User: The target is a rhodanese-related sulfurtransferase from Marinobacter.

Target sequence: MEQVITKKVQPEQVHERVAAGAVLVDVREHDYYSRFHLPEAINISVRAINLQAPDVLTDRDQEIICYCNGGTRGPRAAKALMELGYRNVAVLDGGLRRSMSMFEGQ

Starting minibinder: QYREKIITITFPALDDPKRLIRVRVKVRQLLKTGYRFFEIEEASASDEEVEKSLGTIFEAVKAKLKQ

Structure prediction before any mutation:
Amino acid sequence: MEQVITKKVQPEQVHERVAAGAVLVDVREHDYYSRFHLPEAINISVRAINLQAPDVLTDRDQEIICYCNGGTRGPRAAKALMELGYRNVAVLDGGLRRSMSMFEGQ
Amino acid sequence: QYREKIITITFPALDDPKRLIRVRVKVRQLLKTGYRFFEIEEASASDEEVEKSLGTIFEAVKAKLKQ
Repeated sequence: MEQVITKKVQPEQVHERVAAGAVLVDVREHDYYSRFHLPEAINISVRAINLQAPDVLTDRDQEIICYCNGGTRGPRAAKALMELGYRNVAVLDGGLRRSMSMFEGQ
Repeated sequence: QYREKIITITFPALDDPKRLIRVRVKVRQLLKTGYRFFEIEEASASDEEVEKSLGTIFEAVKAKLKQ
């Protein structure tokens, strides 16, 4: 089985995906998010997905790009979102460690 | 299509200012948009310690890119 159910977004794609309306979701604990996060990212920790995502992510068809630092939390959050009915969920490949980014003009 | 640059950052550890953390960062910039993104290739610290220092690393990279 080669096909990945959840798509991976590469670092170079993030800018255009967000410009097209994708929502970046930082799935780390709030302490890490408050220290540093990608521009425009919102924070919903993996443990809080079931409780908070329905109130914050109201469009089931909106592209959602989950990221963590590079471990398993991104894929786990994406799975939880898909189980809640979100139909367009991707994971940022390599997390923050491999994919930190700046928007143009910096 | 992008440009690549490798930058080395050195800064004191949060828990021990006598210990220097060294991080090697590959910075890529899309030629069409100027969009920049970077990867931490190598660090003299644990993944957790690096994660806690991402703000420091980001600002240091930004400062070096202004040179």

Model: Every structure and every effect on binding discussed here is computed, not measured.

User: What do I40H, E51Q and F58K together do to binding?

Model: They are predicted to impair it. In the starting binder, our template, Ile40 rests against the target's Arg97 and Met100, Glu51 forms salt bridges with its Arg28 and Arg73, and Phe58 lies on its Phe36 and Met102. The new design has no reliable pose. Losing a charge and two hydrophobic side chains could explain that, but their effects can't be separated.

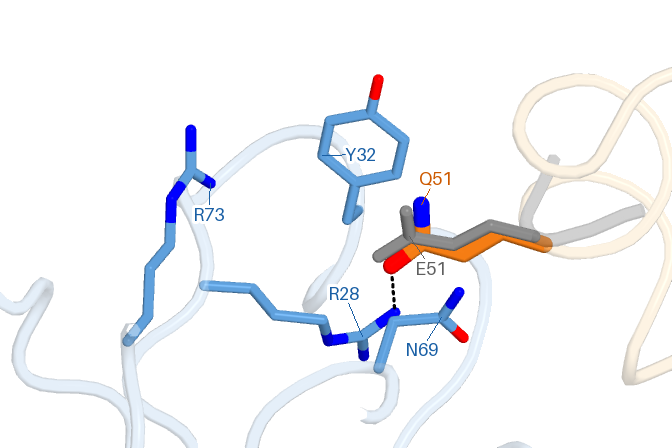
E51Q near the target's Arg28, Tyr32, Asn69 and Arg73, with the old side chain gray, the new one orange and target residues blue. Throughout, dashed lines are the polar contacts of just the one model drawn; some don't hold up in repeat predictions, and the text doesn't count them.

User: In which direction do E39D, A43P and V50A push binding?

Model: Downward, in the prediction. Asp39 keeps the salt bridge that Glu39 makes with the target's Arg98, and loop position 43 has no lasting contact either way. Ala50 gives up a faint touch on target Arg97, and the binder's Arg36 stops packing against Met102. These small changes don't clearly explain the decline.

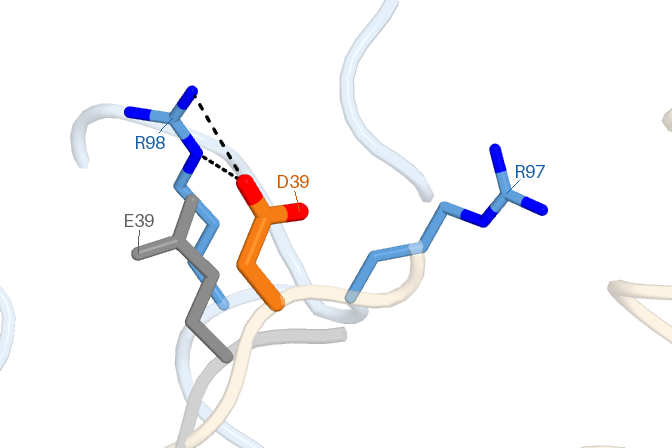
E39D beside the target's Arg97 and Arg98.

User: Do I40Y, A43D and K62Y raise, lower or preserve binding?

Model: They lower predicted binding, and the binder's placement becomes uncertain. The template's Ile40 hydrogen-bonds backbone to backbone with the target's Arg97, while its Lys62 leans on Met102. Both histidine and tyrosine at 40 now appear in weaker designs, so a ring may fit poorly there, though neither comes alone.

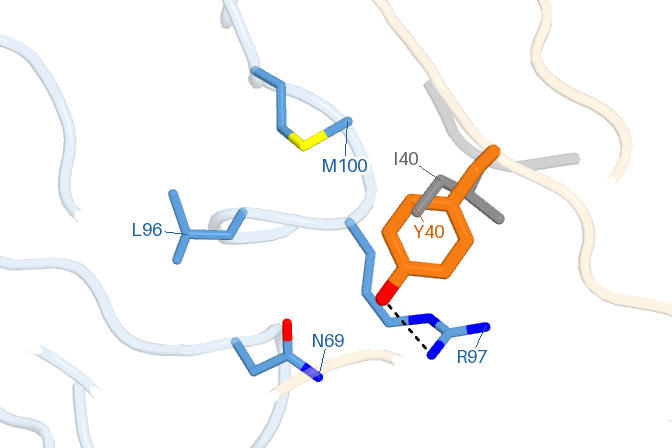
I40Y among the target's Asn69, Leu96, Arg97 and Met100.

User: Would F38Q, E39R and K52S make a stronger or a weaker candidate?

Model: A far weaker one, by prediction, with no dependable pose. In the template, Phe38 covers the target's Met100 and Met102, Glu39 pairs with its Arg98, and Lys52 lies against its Tyr32. Glutamine is a polar partner for those methionines, and Arg39 would face another positive charge. Either could contribute, as could the shorter Ser52.

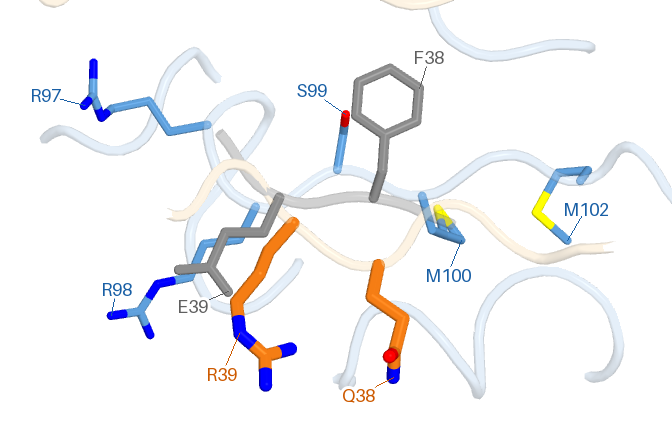
F38Q and E39R along the target's Arg97 to Met100, and Met102.

User: What's the verdict on L54Y?

Model: Favourable: predicted binding improves. Leu54, on the binder's helix, nestles against the target's Phe36, Leu96 and Met100. Tyrosine keeps those partners and also reaches Asn69, packing against it and forming a hydrogen bond. A hydrophobic ring with a polar tip seems to suit this site, even though binder Glu51 loses its salt bridge to Arg73. This design becomes the template.

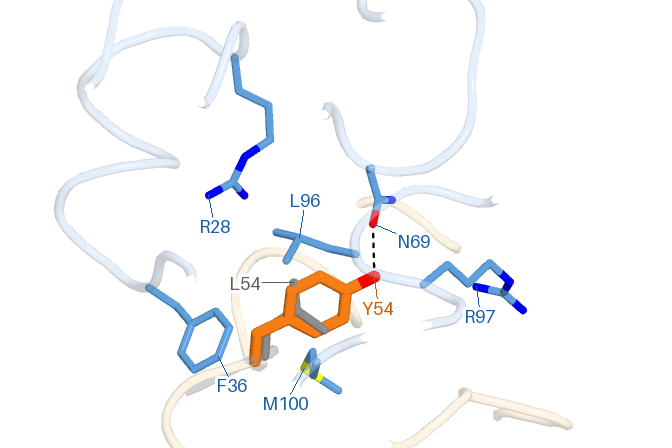
L54Y surrounded by the target's Phe36, Asn69, Leu96 and Met100.

User: What do F37M and F58N do to binding?

Model: They leave modelled binding about the same, so the template stays. Met37 sits on the target's Pro11 and Glu12, as Phe37 does. Asn58 still touches target Phe36 and trades packing on Ser101 and Met102 for a hydrogen bond to Ser101, which may offset the missing ring.

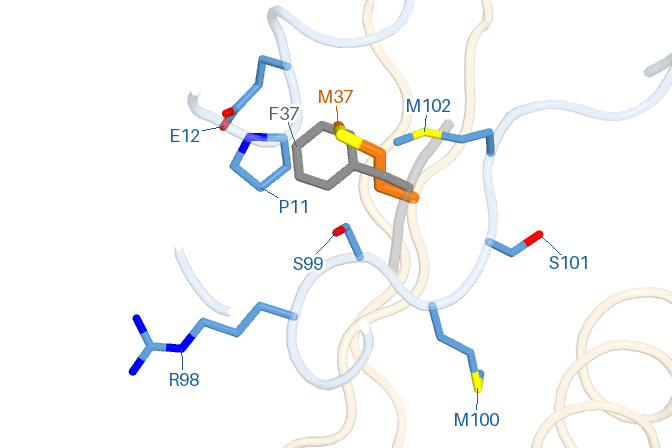
F37M near the target's Pro11, Glu12 and Ser101.

User: Which way does L65M push binding?

Model: Nowhere much, according to the prediction. The binder's Leu65 only grazes the target's Met102, and methionine there finds no consistent partner, so little seems to be at stake.

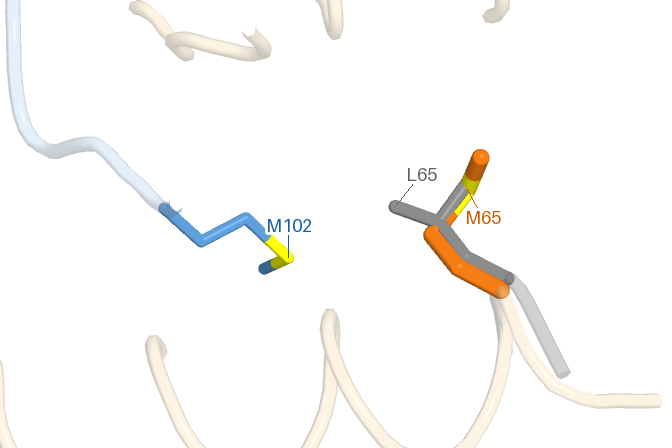
L65M beside the target's Met102.

User: Do L30N, Y35R and F38L raise, lower or preserve binding?

Model: They roughly preserve it in the model. Asn30 loses leucine's contact with the target's Glu12. Arg35 hydrogen-bonds to target His15 but gives up tyrosine's contacts with Ser101, Met102 and Phe103. Leu38 retains phenylalanine's backbone bonds and methionine packing. Meanwhile the binder's Tyr2 and Arg28 engage Glu12, perhaps balancing the losses. The template is unchanged.

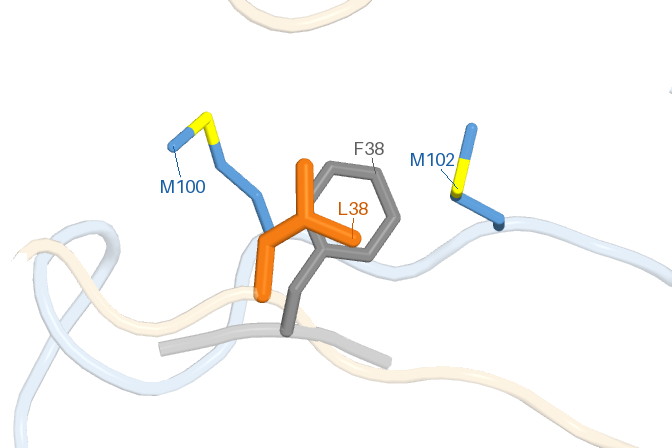
F38L against the target's Met100 and Met102.

User: Is a design with G34K and Y54I a stronger or a weaker candidate?

Model: Much weaker, the prediction suggests. Lys34 settles against the target's Glu104, which glycine hardly reaches. Ile54 keeps Phe36 and Met100 but loses Leu96 and Asn69, including the hydrogen bond, and binder Glu48 lets go of target Tyr32. Since tyrosine helps on its own, its removal is the likelier cause, although G34K may contribute.

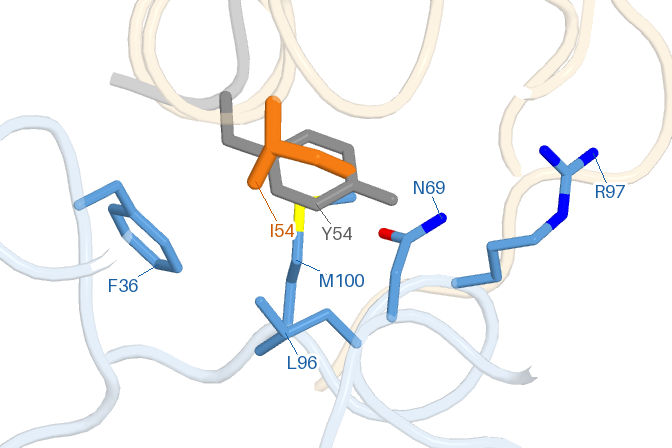
Y54I with the target's Phe36, Asn69, Leu96 and Met100.

User: What's the verdict on Y35F and I40T?

Model: Neutral, with predicted binding about level. Phe35 stays on the target's His15, Ser101 and Phe103, without the hydrogen bond to Ser101 or the Met102 contact. Thr40 loses isoleucine's packing but preserves the backbone bond to Arg97, and binder Glu51 gains a hydrogen bond to Asn69. Threonine, compact and beta-branched like isoleucine, may suit the strand. Neither mutation is kept.

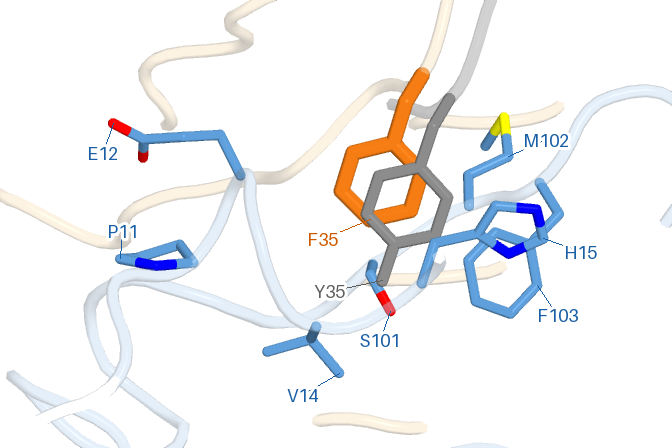
Y35F near the target's His15, Ser101, Met102 and Phe103.

User: What does I57T do to binding?

Model: It leaves computed binding essentially unchanged. Either side chain at this binder helix position just brushes the target's Met100, so added polarity probably matters little.

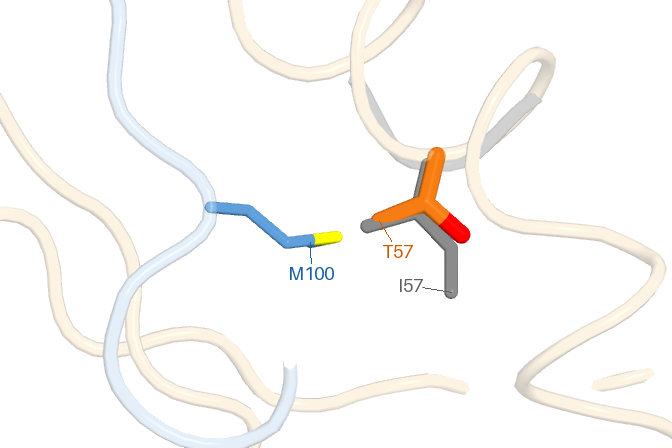
I57T beside the target's Met100.

User: In which direction do Y2E and F38L push binding?

Model: Upward, as modelled, and this becomes the template. Leu38 keeps the methionine packing and the backbone bond to the target's Met100, though not the one to Ser99. Glu2 replaces a tyrosine with no regular partner and sits near target Glu12, a like charge. However, the binder's Arg28 gains a salt bridge to Glu12, and its Lys62 reaches Gln106. Those may help, but the same bridge appears in the neutral design containing F38L, so the cause is uncertain.

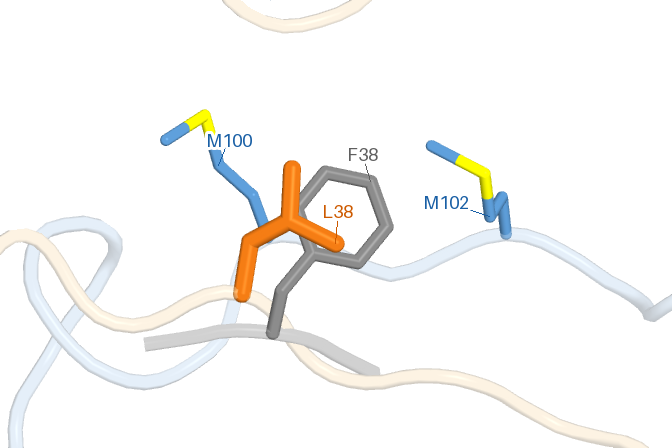
F38L next to the target's Met100 and Met102.

User: Do T8I, Q29E and E41G raise, lower or preserve binding?

Model: They raise predicted binding, and all three enter the template. Position 8 stays clear of the target, Glu29 loses glutamine's hydrogen bond to target Glu104, and Gly41 just skims Arg97. Those contacts don't explain the gain. The binder's helix may sit better, since its Phe58 gains Met100 and its Val61 gains Met102, although Lys62 leaves Gln106.

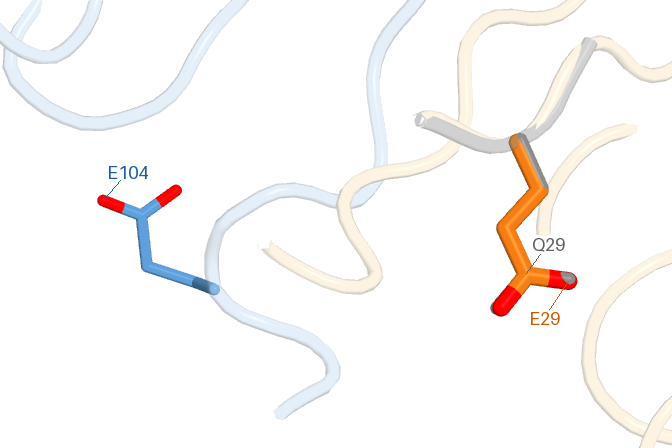
Q29E near the target's Glu104.

User: Would E39R and E51M give a stronger or a weaker candidate?

Model: A far weaker one is predicted. Arg39 still lies against the target's Arg98, now with a like charge. Met51 touches Asn69, Leu96 and Arg97 but gives up glutamate's salt bridge to target Arg28 and its contact with Tyr32. Binder Tyr54 also trades its hydrogen bond to Asn69 for one to Leu96's backbone. Removing two acids from an arginine-rich surface plausibly explains the drop.

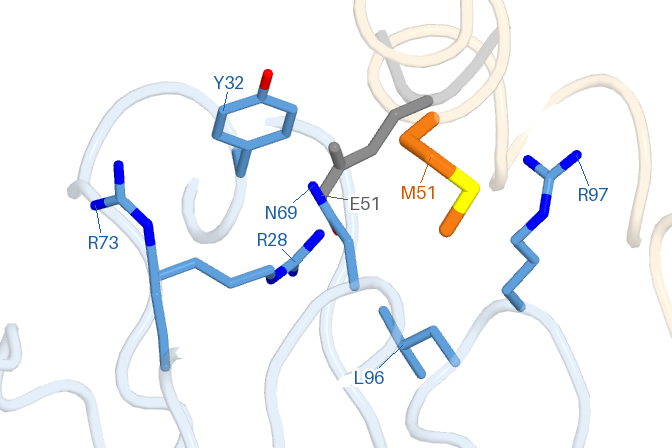
E51M among the target's Arg28, Tyr32, Asn69, Leu96 and Arg97.

User: What's the verdict on R36A, E51F and F58L?

Model: Unfavourable, with weaker predicted binding. Ala36 bonds to the backbone of the target's Ser101, whereas Arg36 bonds to Met102. Phe51 packs broadly but cannot form the salt bridge to target Arg28. Leu58 keeps Phe36 and gains Ser101 while leaving both methionines. Every design replacing Glu51 so far fares worse, suggesting its charge matters, though other mutations always accompany it.

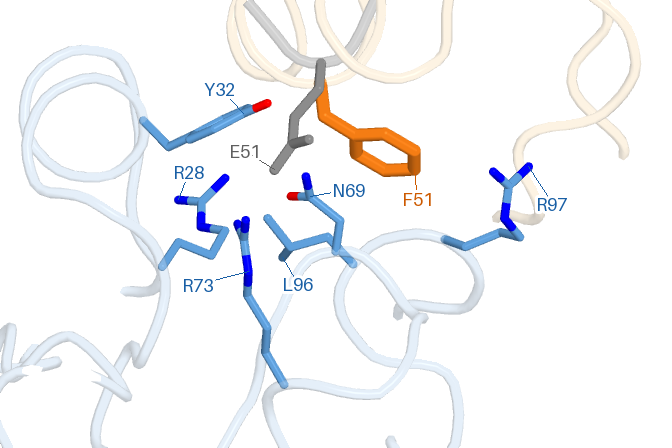
E51F with the target's Arg28, Tyr32, Asn69, Leu96 and Arg97.

User: What do K52D and G55R do to binding?

Model: They impair it in the prediction. Lys52 rests on the target's Tyr32 and Arg35, while Asp52 forms a salt bridge with that arginine. Arg55 hydrogen-bonds to the same residue's backbone and packs against target Phe36, both of which glycine scarcely touches. These attractive contacts don't account for the result, though losing Lys52's packing and binder Glu48's hydrogen bond to Tyr32 might.

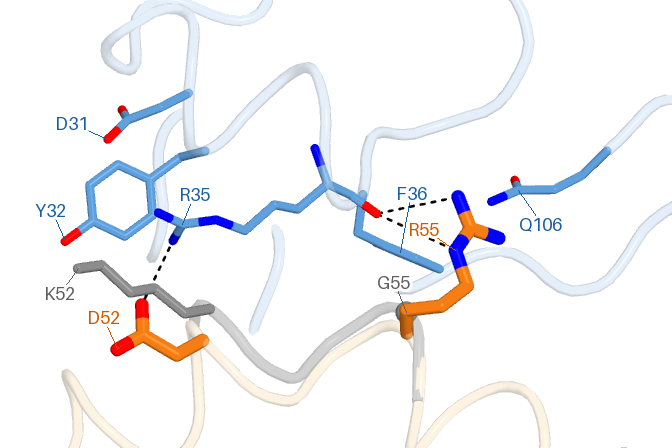
K52D and G55R near the target's Asp31, Tyr32, Arg35 and Phe36.

User: Which way does R22T push binding?

Model: Predicted binding stays put. Position 22, on the binder's second strand, makes no sustained target contact as either arginine or threonine.

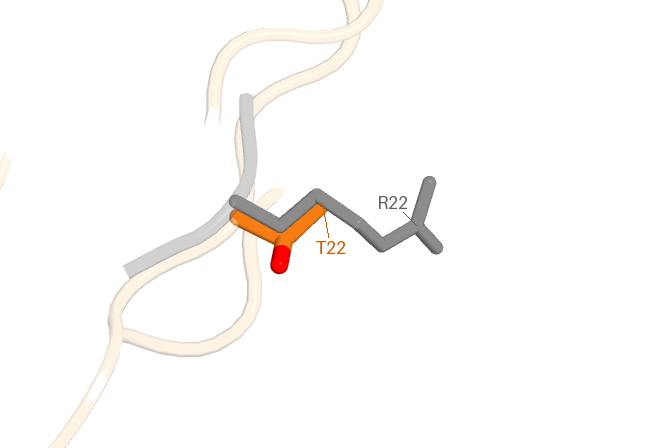
R22T, with no target residue close enough to draw.

User: Do L38T, Y54L and F58L raise, lower or preserve binding?

Model: They lower it sharply in the model. Thr38 hydrogen-bonds to the target's backbone but no longer packs on Met100 and Met102. Leu54 loses Asn69, undoing the earlier improvement, and Leu58 loses Met102. Thinner cover over the methionines probably adds to the cost of removing tyrosine.

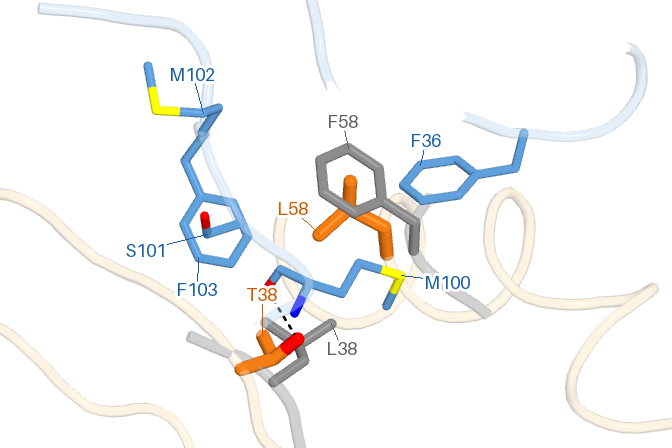
L38T and F58L near the target's Phe36, Met100 and Met102.

User: Which design is best overall?

Model: The current template, carrying Y2E, T8I, Q29E, F38L, E41G and L54Y. It is predicted to bind far better than the start, with a confidently modelled interface.

Its sequence: QEREKIIIITFPALDDPKRLIRVRVKVRELLKTGYRFLEIGEASASDEEVEKSYGTIFEAVKAKLKQ

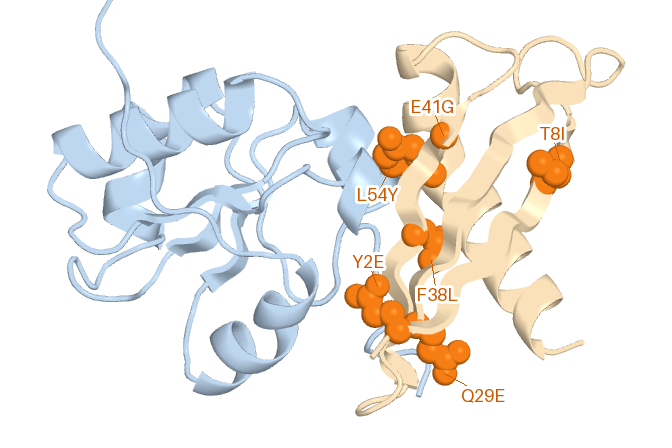
The whole complex, with the target pale blue, the binder pale orange and side chains that differ from the start as orange spheres.

User: What does this target want from a binder?

Model: The predictions favor a strand whose positions 36, 38 and 40 bond to the backbone of the target's Met102, Met100 and Arg97, beside a helix covering its Phe36, Leu96 and Met100. The clearest preference is tyrosine at binder position 54, which joins hydrophobic packing to a hydrogen bond with Asn69.

The other preferences are inferred from combined mutations. Binder position 38 suits leucine or phenylalanine, and 40 a compact isoleucine or threonine. Glutamates at 39 and 51 complement the target's Arg98 and Arg28, while the unvaried Asp47 pairs with Arg97. Phe58 covers the methionines, though asparagine is tolerated, and positions 35 and 37 accept some variety.

The predictions argue against polar side chains at 38, arginine at 39, rings at 40, uncharged replacements at 51 and shrinking Tyr54.